User: The target is an ANTAR domain-containing protein from Actinomycetes.

Target sequence: MSGSSLVPRGGGGTPIPRETAKALVRLNGAVVHEQAVLRAVSSVTEAAMSEAAYLMRVRGQLEAAAPDAKEALDLIANTTNMNLARIVHRFGSEVS

Starting minibinder: MSNKKVDKEELRKFLEEIKSMANGEDAKKEMDNIIKAVDEKEEVTAEFANTISGDVLKALALHIDDYSPEDLNKILKMMAAFVKKILQ

Backbone model:
């Protein structure tokens, strides 16, 4: 759990060359960056799914209150959901 | 959905009209937030305009019981007509 496996244990022996130490720091930074990207993609995906579910509830409430507007609601909600899906796909592609 | 440019002033005027028909101070505040988001864009795409359509539905739902069915039907048909226009 101590994430120190990426940092050499240099206390008891040969000093680590500066170039090797710099490379290890860069590698650790790259791993942290990739984890942050994966968390960001998951967060965007979860937000989009939550938004779509909320919009479906709102659509149902409005349809019940104004049944004659069903076609209008279908157009608005389906268009919004398609845009949400497009945004998630673009975000995932751009950060991968 | 295209990155087609939408007339920003036309969208703003449309949203102001929806706001005037909205019931409740919190719903009107949400409409103001939506209008502000439009004003802050350098250019408005069809994708952005369609995304905020969902936000408008949510603002209307805040006080759903305060609308007659006729008023809701009118507002929602106006929104659908605008969505159709920007999809063209």
């Amino acid at each position: 759990m101590s994430g120190s496996s990426l940092v050499p244990r240099g206390g008891g022996g040969t000093p680590i060359p500066r170039e090797t130490a710099k490379a290890l720091v860069r590698l650790n930074g790259a791993v942290v960056h990739e984890q942050a990207v994966l968390r960001a993609v998951s967060s965007v995906t979860e937000a989009a799914m939550s938004e779509a579910a909320y919009l479906m509830r709102v659509r149902g409430q409005l349809e019940a209150a104004a049944p004659d507007a069903k076609e209008a609601l279908d157009l608005i909600a389906n268009t919004t959901n398609m845009n949400l899906a497009r945004i998630v796909h673009r975000f995932g592609s751009e950060v991968s | 959905m295209s990155n087609k440019k939408v007339d920003k002033e036309e969208l703003r005027k449309f949203l102001e009209e929806i706001k005037s028909m909205a019931n409740g101070e919190d719903a009107k505040k949400e409409m103001d937030n939506i209008i502000k988001a439009v004003d802050e864009k350098e250019e408005v795409t069809a994708e952005f305009a369609n995304t905020i359509s969902g936000d408008v539905l949510k603002a209307l739902a805040l006080h759903i019981d305060d609308y007659s069915p006729e008023d809701l039907n009118k507002i929602l048909k106006m929104m659908a007509a605008f969505v159709k226009k920007i999809l063209q």

Model: All structures here are predicted, and every effect on binding is a judgment from a computer model of the interface, not a measurement.

User: What does Asn50His/Lys58Leu/Ala61Ile do in the binder's third helix?

Model: It is expected to hurt badly. In the parent, Asn50 hydrogen-bonds to the target's Thr80, Lys58 forms a salt bridge with its Glu51, and Ala61 sits against its Val58. The variant cannot be placed reliably. Leucine cannot keep the salt bridge and isoleucine may crowd the surface, but neither is tested alone.

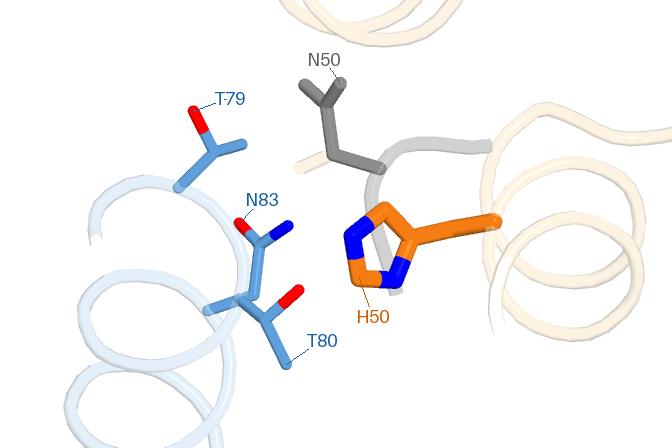
Asn50His near the target's Thr79, Thr80 and Asn83, with the old side chain gray, the new one orange and target residues blue. Only one of the repeated predictions is pictured each time, with dashes for its possible hydrogen bonds; some don't hold up in repeat predictions, and the text doesn't count them.

User: And Lys58Gly/Leu76Trp?

Model: This is expected to be a much weaker binder, with no dependable pose. Glycine gives up the salt bridge and tends to destabilize helices. Leu76, in the binder's fourth helix, touches the target's Leu62, Ala69 and Leu73, where tryptophan may be too bulky.

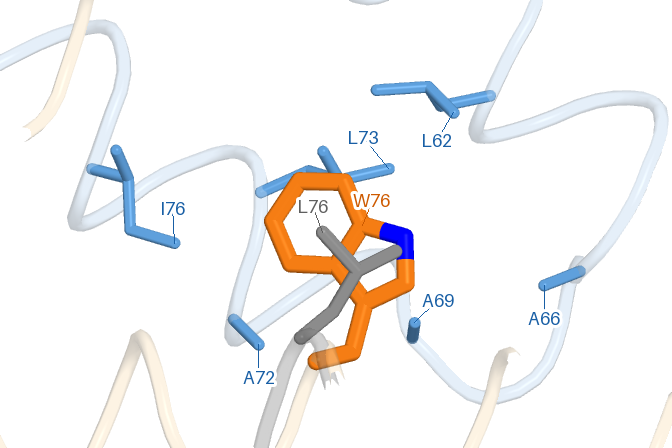
Leu76Trp overlaid on the parent's pose, near the target's Leu62, Ala69 and Leu73.

User: How does Glu47Gln/Asn50Tyr fare?

Model: The pair is expected to help, and the variant becomes the parent. Gln47 keeps a backbone hydrogen bond to the target's Asn83, trades the salt bridge with its Arg90 for a hydrogen bond, and leaves its Ile87. Tyr50 loses the bond to the target's Thr80 but still lies against Thr79 and Asn83. The ring may cover them better, though the mutations cannot be separated here.

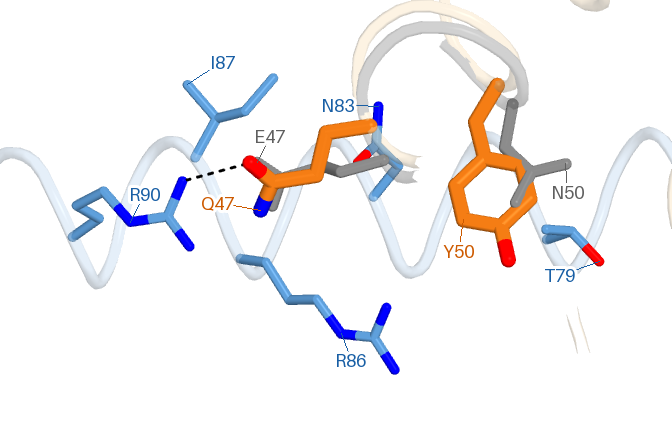
Glu47Gln and Asn50Tyr with the target's Thr79, Asn83, Ile87 and Arg90.

User: What about Thr51Ser/Ser53Ala?

Model: No real change is expected, so the parent stays. Thr51 hydrogen-bonds to the target's Asn83, which serine only grazes, while both serine and alanine at binder position 53 just brush the target's Ile76. That hydrogen bond seems dispensable.

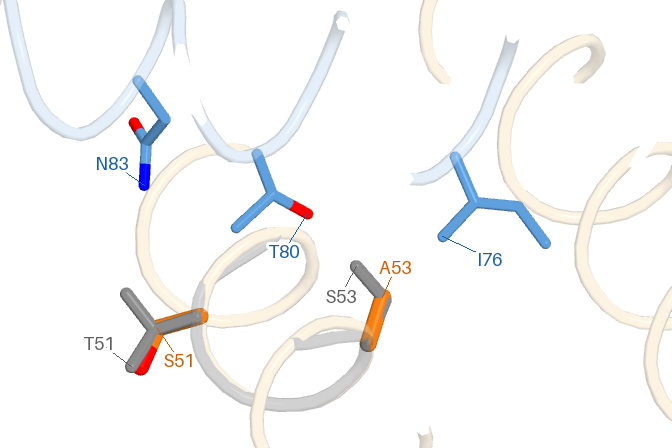
Thr51Ser and Ser53Ala beside the target's Ile76, Thr80 and Asn83.

User: Next is Gln47Asn/Leu57Val/Ile64Asp.

Model: Expect a far weaker binder, whose placement is uncertain. Leu57 reaches the target's Leu62, Leu73 and Ile76, and valine may fall short. Aspartate puts a charge in the loop where Ile64 meets the target's Gln61 and Ala65, and the shorter Asn47 may miss the target's Arg90.

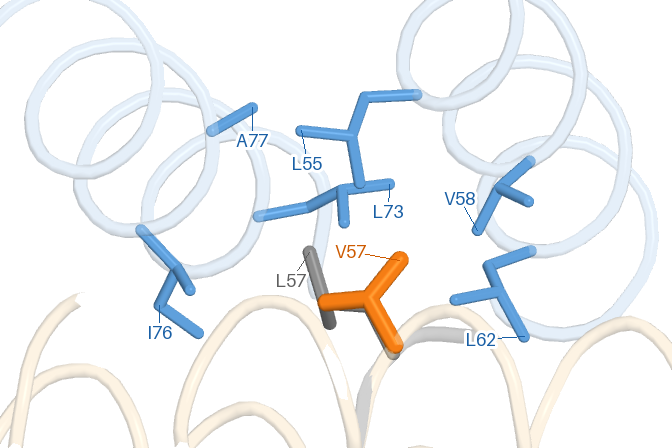
Leu57Val overlaid on the parent's pose, among the target's Leu62, Leu73 and Ile76.

User: What happens with Leu60Phe/Ile64Gly/Leu72Lys?

Model: These are expected to hurt greatly, and no convincing complex emerges. Phenylalanine enlarges the residue resting on the target's Leu62, glycine removes the loop side chain, and lysine brings a charge near the target's Leu62, Ala65 and Ala66. Any of these could upset this largely nonpolar patch.

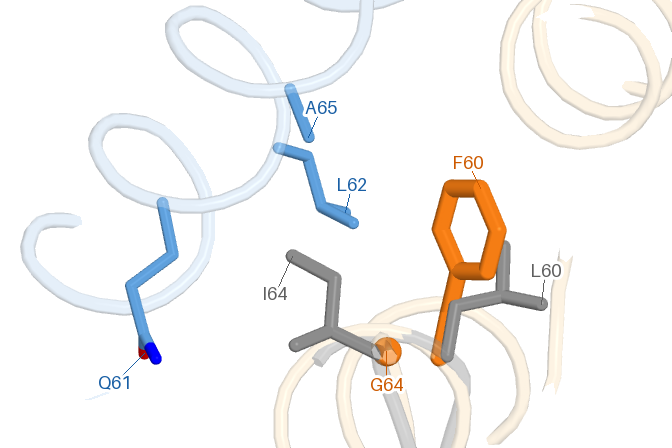
Leu60Phe and Ile64Gly overlaid on the parent's pose, by the target's Gln61, Leu62 and Ala65.

User: And Ser53Gln/Ala61Phe?

Model: A much weaker binder is expected. Gln53 gains hydrogen bonds to the target's Thr79, Thr80 and Ile76 backbone, and Phe61 spreads across its Tyr54, Val58 and Gln61. However, binder positions 57, 60 and 61 all lose the target's Leu62, even as Leu72 moves closer to it. The ring may pry the third helix away, at a cost the new bonds do not repay.

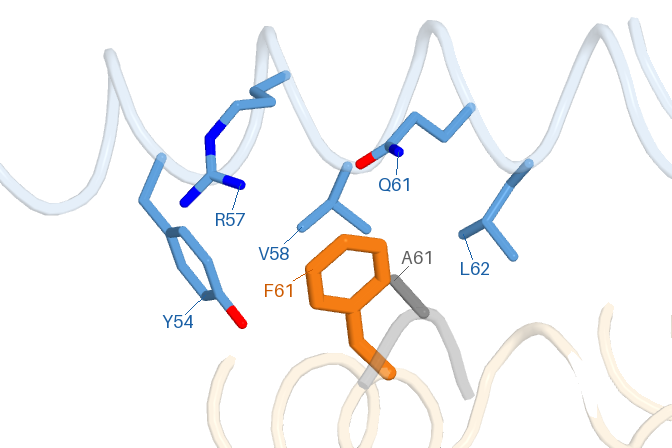
Ala61Phe with the target's Tyr54, Val58, Gln61 and Leu62.

User: How about Tyr50Glu/Leu57Met/Pro69Ile?

Model: This set is expected to hurt severely. Glu50 forms a salt bridge with the target's Arg86, Met57 adds its Leu55, Val58 and Arg59 to leucine's contacts, and Ile69 stays as peripheral as proline. Meanwhile, the binder's Leu60 and Ala61 lose the target's Leu62, and Ala80 loses its Ile76. The broader reach may come at the expense of a close fit.

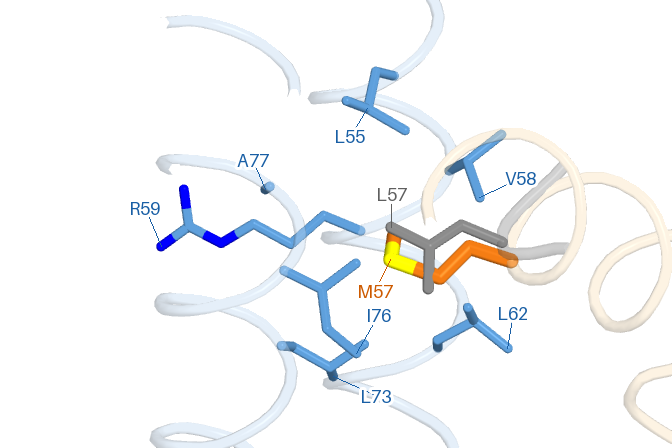
Leu57Met among the target's Leu55, Val58, Arg59, Leu62, Leu73 and Ile76.

User: What does Lys41Gln/Asn73Ser do?

Model: Predicted binding is about the same, and the parent is kept. Binder position 41 is a loop site with no lasting target contact. Ser73 hydrogen-bonds to the target's Asp68 instead of its Ala69 backbone, and the binder's Lys77 gains a salt bridge with that aspartate. This edge seems to accept different polar arrangements.

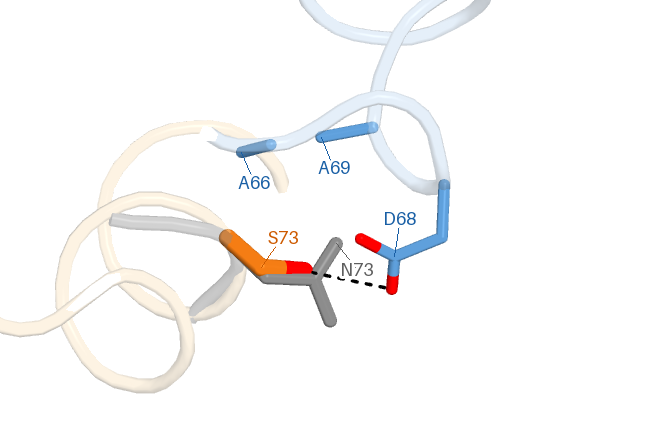
Asn73Ser near the target's Ala66, Asp68 and Ala69.

User: And Leu57Phe/Ala80Val?

Model: The result is expected to be a far weaker binder, without a trustworthy pose. Both mutations enlarge side chains that meet the target's Ile76, with Ala80 also touching its Ala72. Overcrowding is a plausible cause.

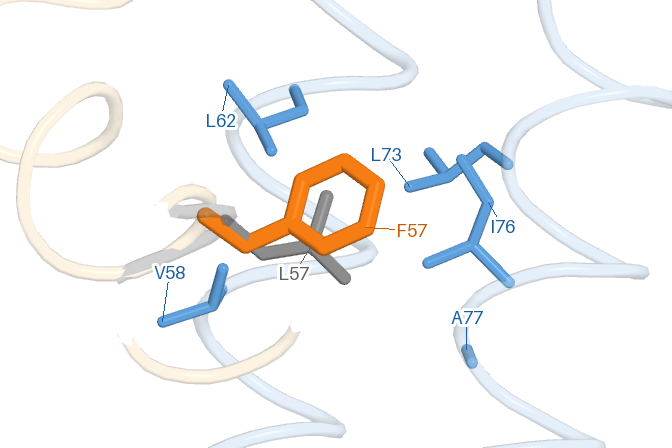
Leu57Phe overlaid on the parent's pose, near the target's Leu62, Leu73 and Ile76.

User: What about Tyr50Gln/Lys84Leu?

Model: It is expected to make little difference and is not carried forward. Gln50 keeps tyrosine's contact with the target's Asn83 but not with Thr79. Leu84 touches the target's Leu75 as lysine does. Neither the ring nor the charge looks essential, unless the effects cancel.

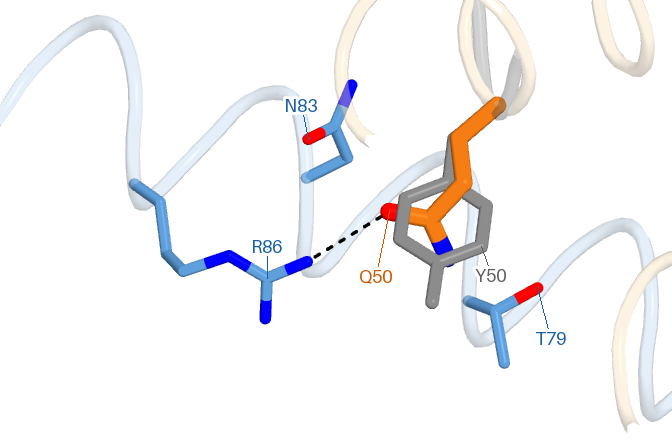
Tyr50Gln beside the target's Thr79, Asn83 and Arg86.

User: How does Thr51Ile/Leu60Asp/Leu76Ala turn out?

Model: It is expected to hurt heavily, leaving the binding position unresolved. Isoleucine cannot make threonine's hydrogen bond, though round 4 suggests that matters little. More likely culprits are Asp60, which would put a charge against the target's Leu62, and Ala76, which could leave a gap beside that same leucine.

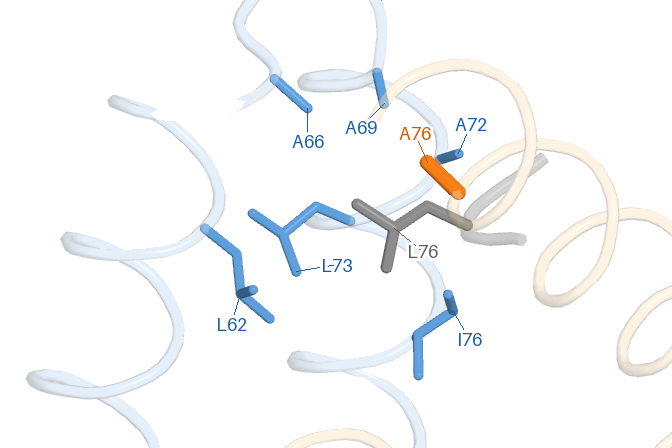
Leu76Ala overlaid on the parent's pose, near the target's Leu62, Ala69 and Leu73.

User: And Gln47Glu/Leu57Phe/Ile64Leu?

Model: Here a much weaker binder is expected. Glu47 recovers the salt bridge with the target's Arg90, Leu64 keeps isoleucine's contacts, and Phe57 adds the target's Leu55. But the binder's Leu60 and Ala61 again lose the target's Leu62, suggesting that the ring displaces its neighbors.

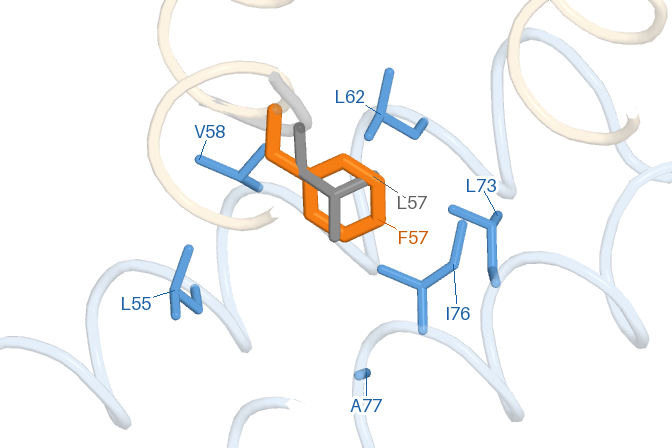
Leu57Phe with the target's Leu55, Leu62, Leu73 and Ile76.

User: What comes of Tyr50Glu/Ala80Lys?

Model: They are expected to hurt sharply, and the complex cannot be modelled with confidence. Lysine is long and charged, probably a poor match for alanine's spot against the target's Ala72 and Ile76. Glu50, replacing the ring beside the target's Thr79 and Asn83, also appears in round 8 and may share the blame.

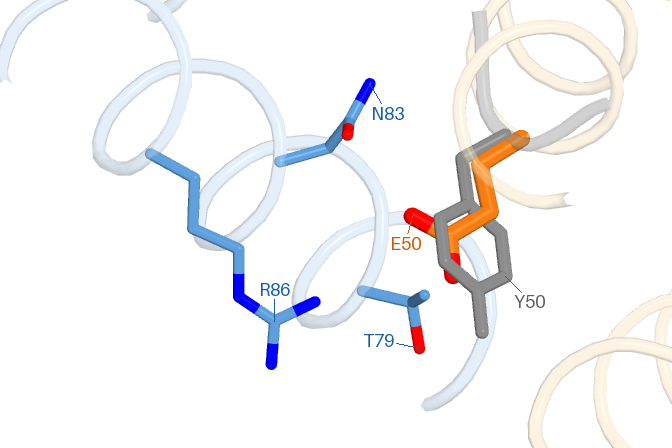
Tyr50Glu overlaid on the parent's pose, by the target's Thr79, Asn83 and Arg86.

User: What about Ser2Pro/Gln47Glu/Val83Ile?

Model: This is expected to be a stronger binder, and it becomes the parent. In the fourth helix, Ile83 extends valine's contact with the target's Thr79 to its Leu75 and Ile76, plausibly filling spare nonpolar space. Glu47 regains the target's Ile87 and the Arg90 salt bridge. Pro2 grazes the target's Arg86, where serine has no steady contact. No mutation can be credited alone.

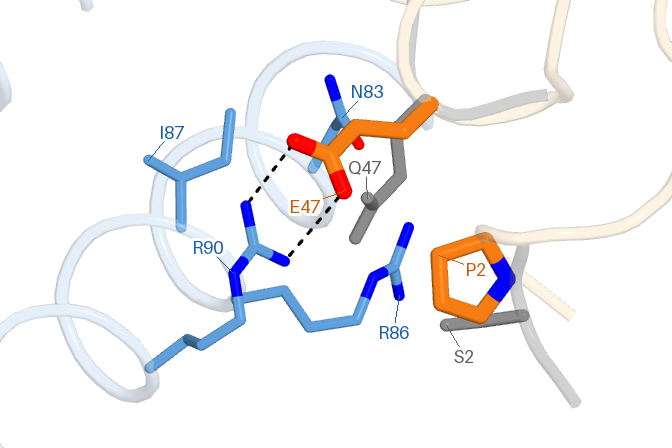
Ser2Pro and Gln47Glu with the target's Asn83, Arg86, Ile87 and Arg90.

User: And Asn33Ser/Tyr67Phe/Asp71Ser?

Model: They are expected neither to help nor to hurt, so the parent stands. These sites, in the binder's second helix, a loop and the fourth helix, make no sustained target contact before or after.

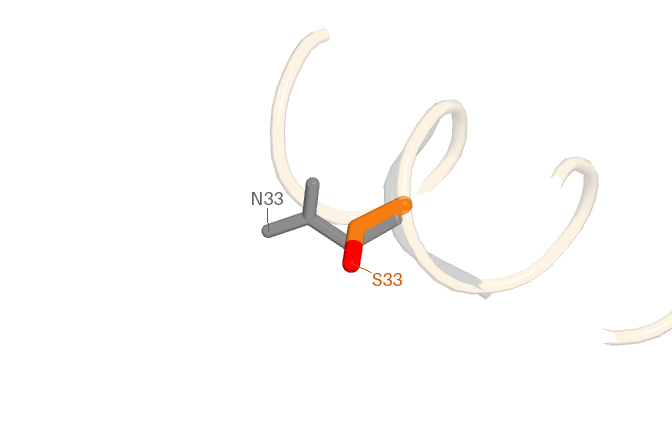
Asn33Ser, with no target residue close enough to draw.

User: How does Leu57Met/Ala61Thr/Asn73Met do?

Model: It is expected to be a far weaker binder. Met57 lacks leucine's contact with the target's Leu73, and Leu60 loses the target's Leu62. Thr61 keeps alanine's partners, the target's Val58 and Leu62, but sets a hydroxyl near them. Met73 presses closer to the target's Asp68 and Ala69. A poorer nonpolar fit is plausible, though these modest shifts do not fully explain so large a drop.

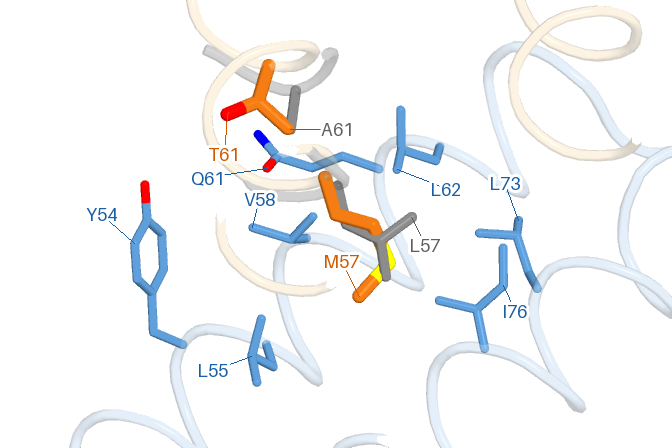
Leu57Met and Ala61Thr near the target's Val58, Leu62, Leu73 and Ile76.

User: What does Ala27Pro/Ser53Ala do?

Model: Binding is expected to stay much the same, and the pair is not adopted. Binder position 27, in the second helix, has no stable target contact, and Ala53 skims the target's Ile76 and Thr80 just as serine does.

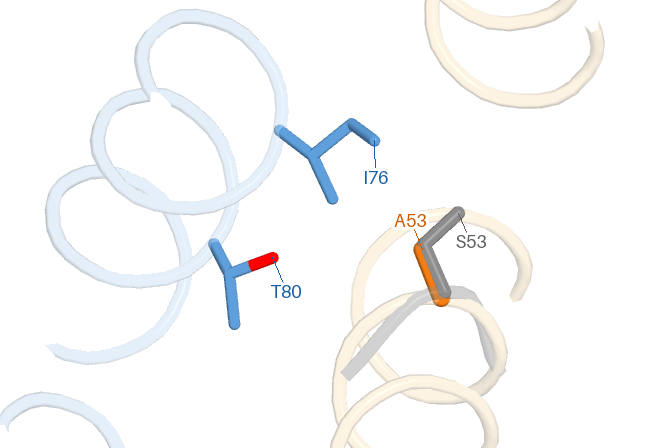
Ser53Ala beside the target's Ile76 and Thr80.

User: Which design is best overall, and what does this target want?

Model: The round 15 design is best, and is expected to be a much stronger binder than the start. It carries Ser2Pro/Asn50Tyr/Val83Ile, with position 47 back at glutamate.

Final sequence: MPNKKVDKEELRKFLEEIKSMANGEDAKKEMDNIIKAVDEKEEVTAEFAYTISGDVLKALALHIDDYSPEDLNKILKMMAAFIKKILQ

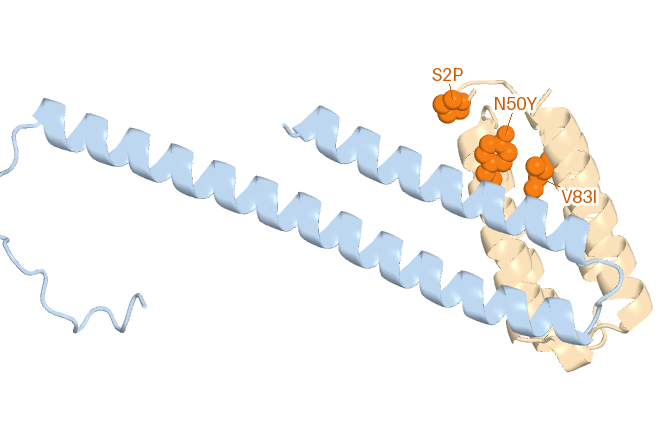
The final complex, with the target pale blue, the binder pale orange and side chains that differ from the start as orange spheres.

The predictions favor a close nonpolar fit between the binder's third and fourth helices and the target's Val58, Leu62, Leu73, Leu75 and Ile76. On the binder, that means leucines at 57, 60 and 76, small alanines at 61 and 80, and aliphatic side chains such as isoleucine at 64 and 83. Every variant changing position 57 or 61 is expected to bind far more weakly, although each carries other mutations too.

Around that center, they favor keeping the binder's Lys58 opposite the target's Glu51, and glutamate or glutamine at binder position 47 facing the target's Arg90. Binder position 50 suits an uncharged tyrosine or glutamine against the target's Asn83, while 51, 53, 73 and 84 tolerate some variation.

They disfavor putting rings, charges or gaps into the nonpolar center. Above all, they favor keeping the third helix seated on the target's Leu62, since variants that loosen this contact are expected to be much weaker binders even when they add hydrogen bonds or salt bridges elsewhere.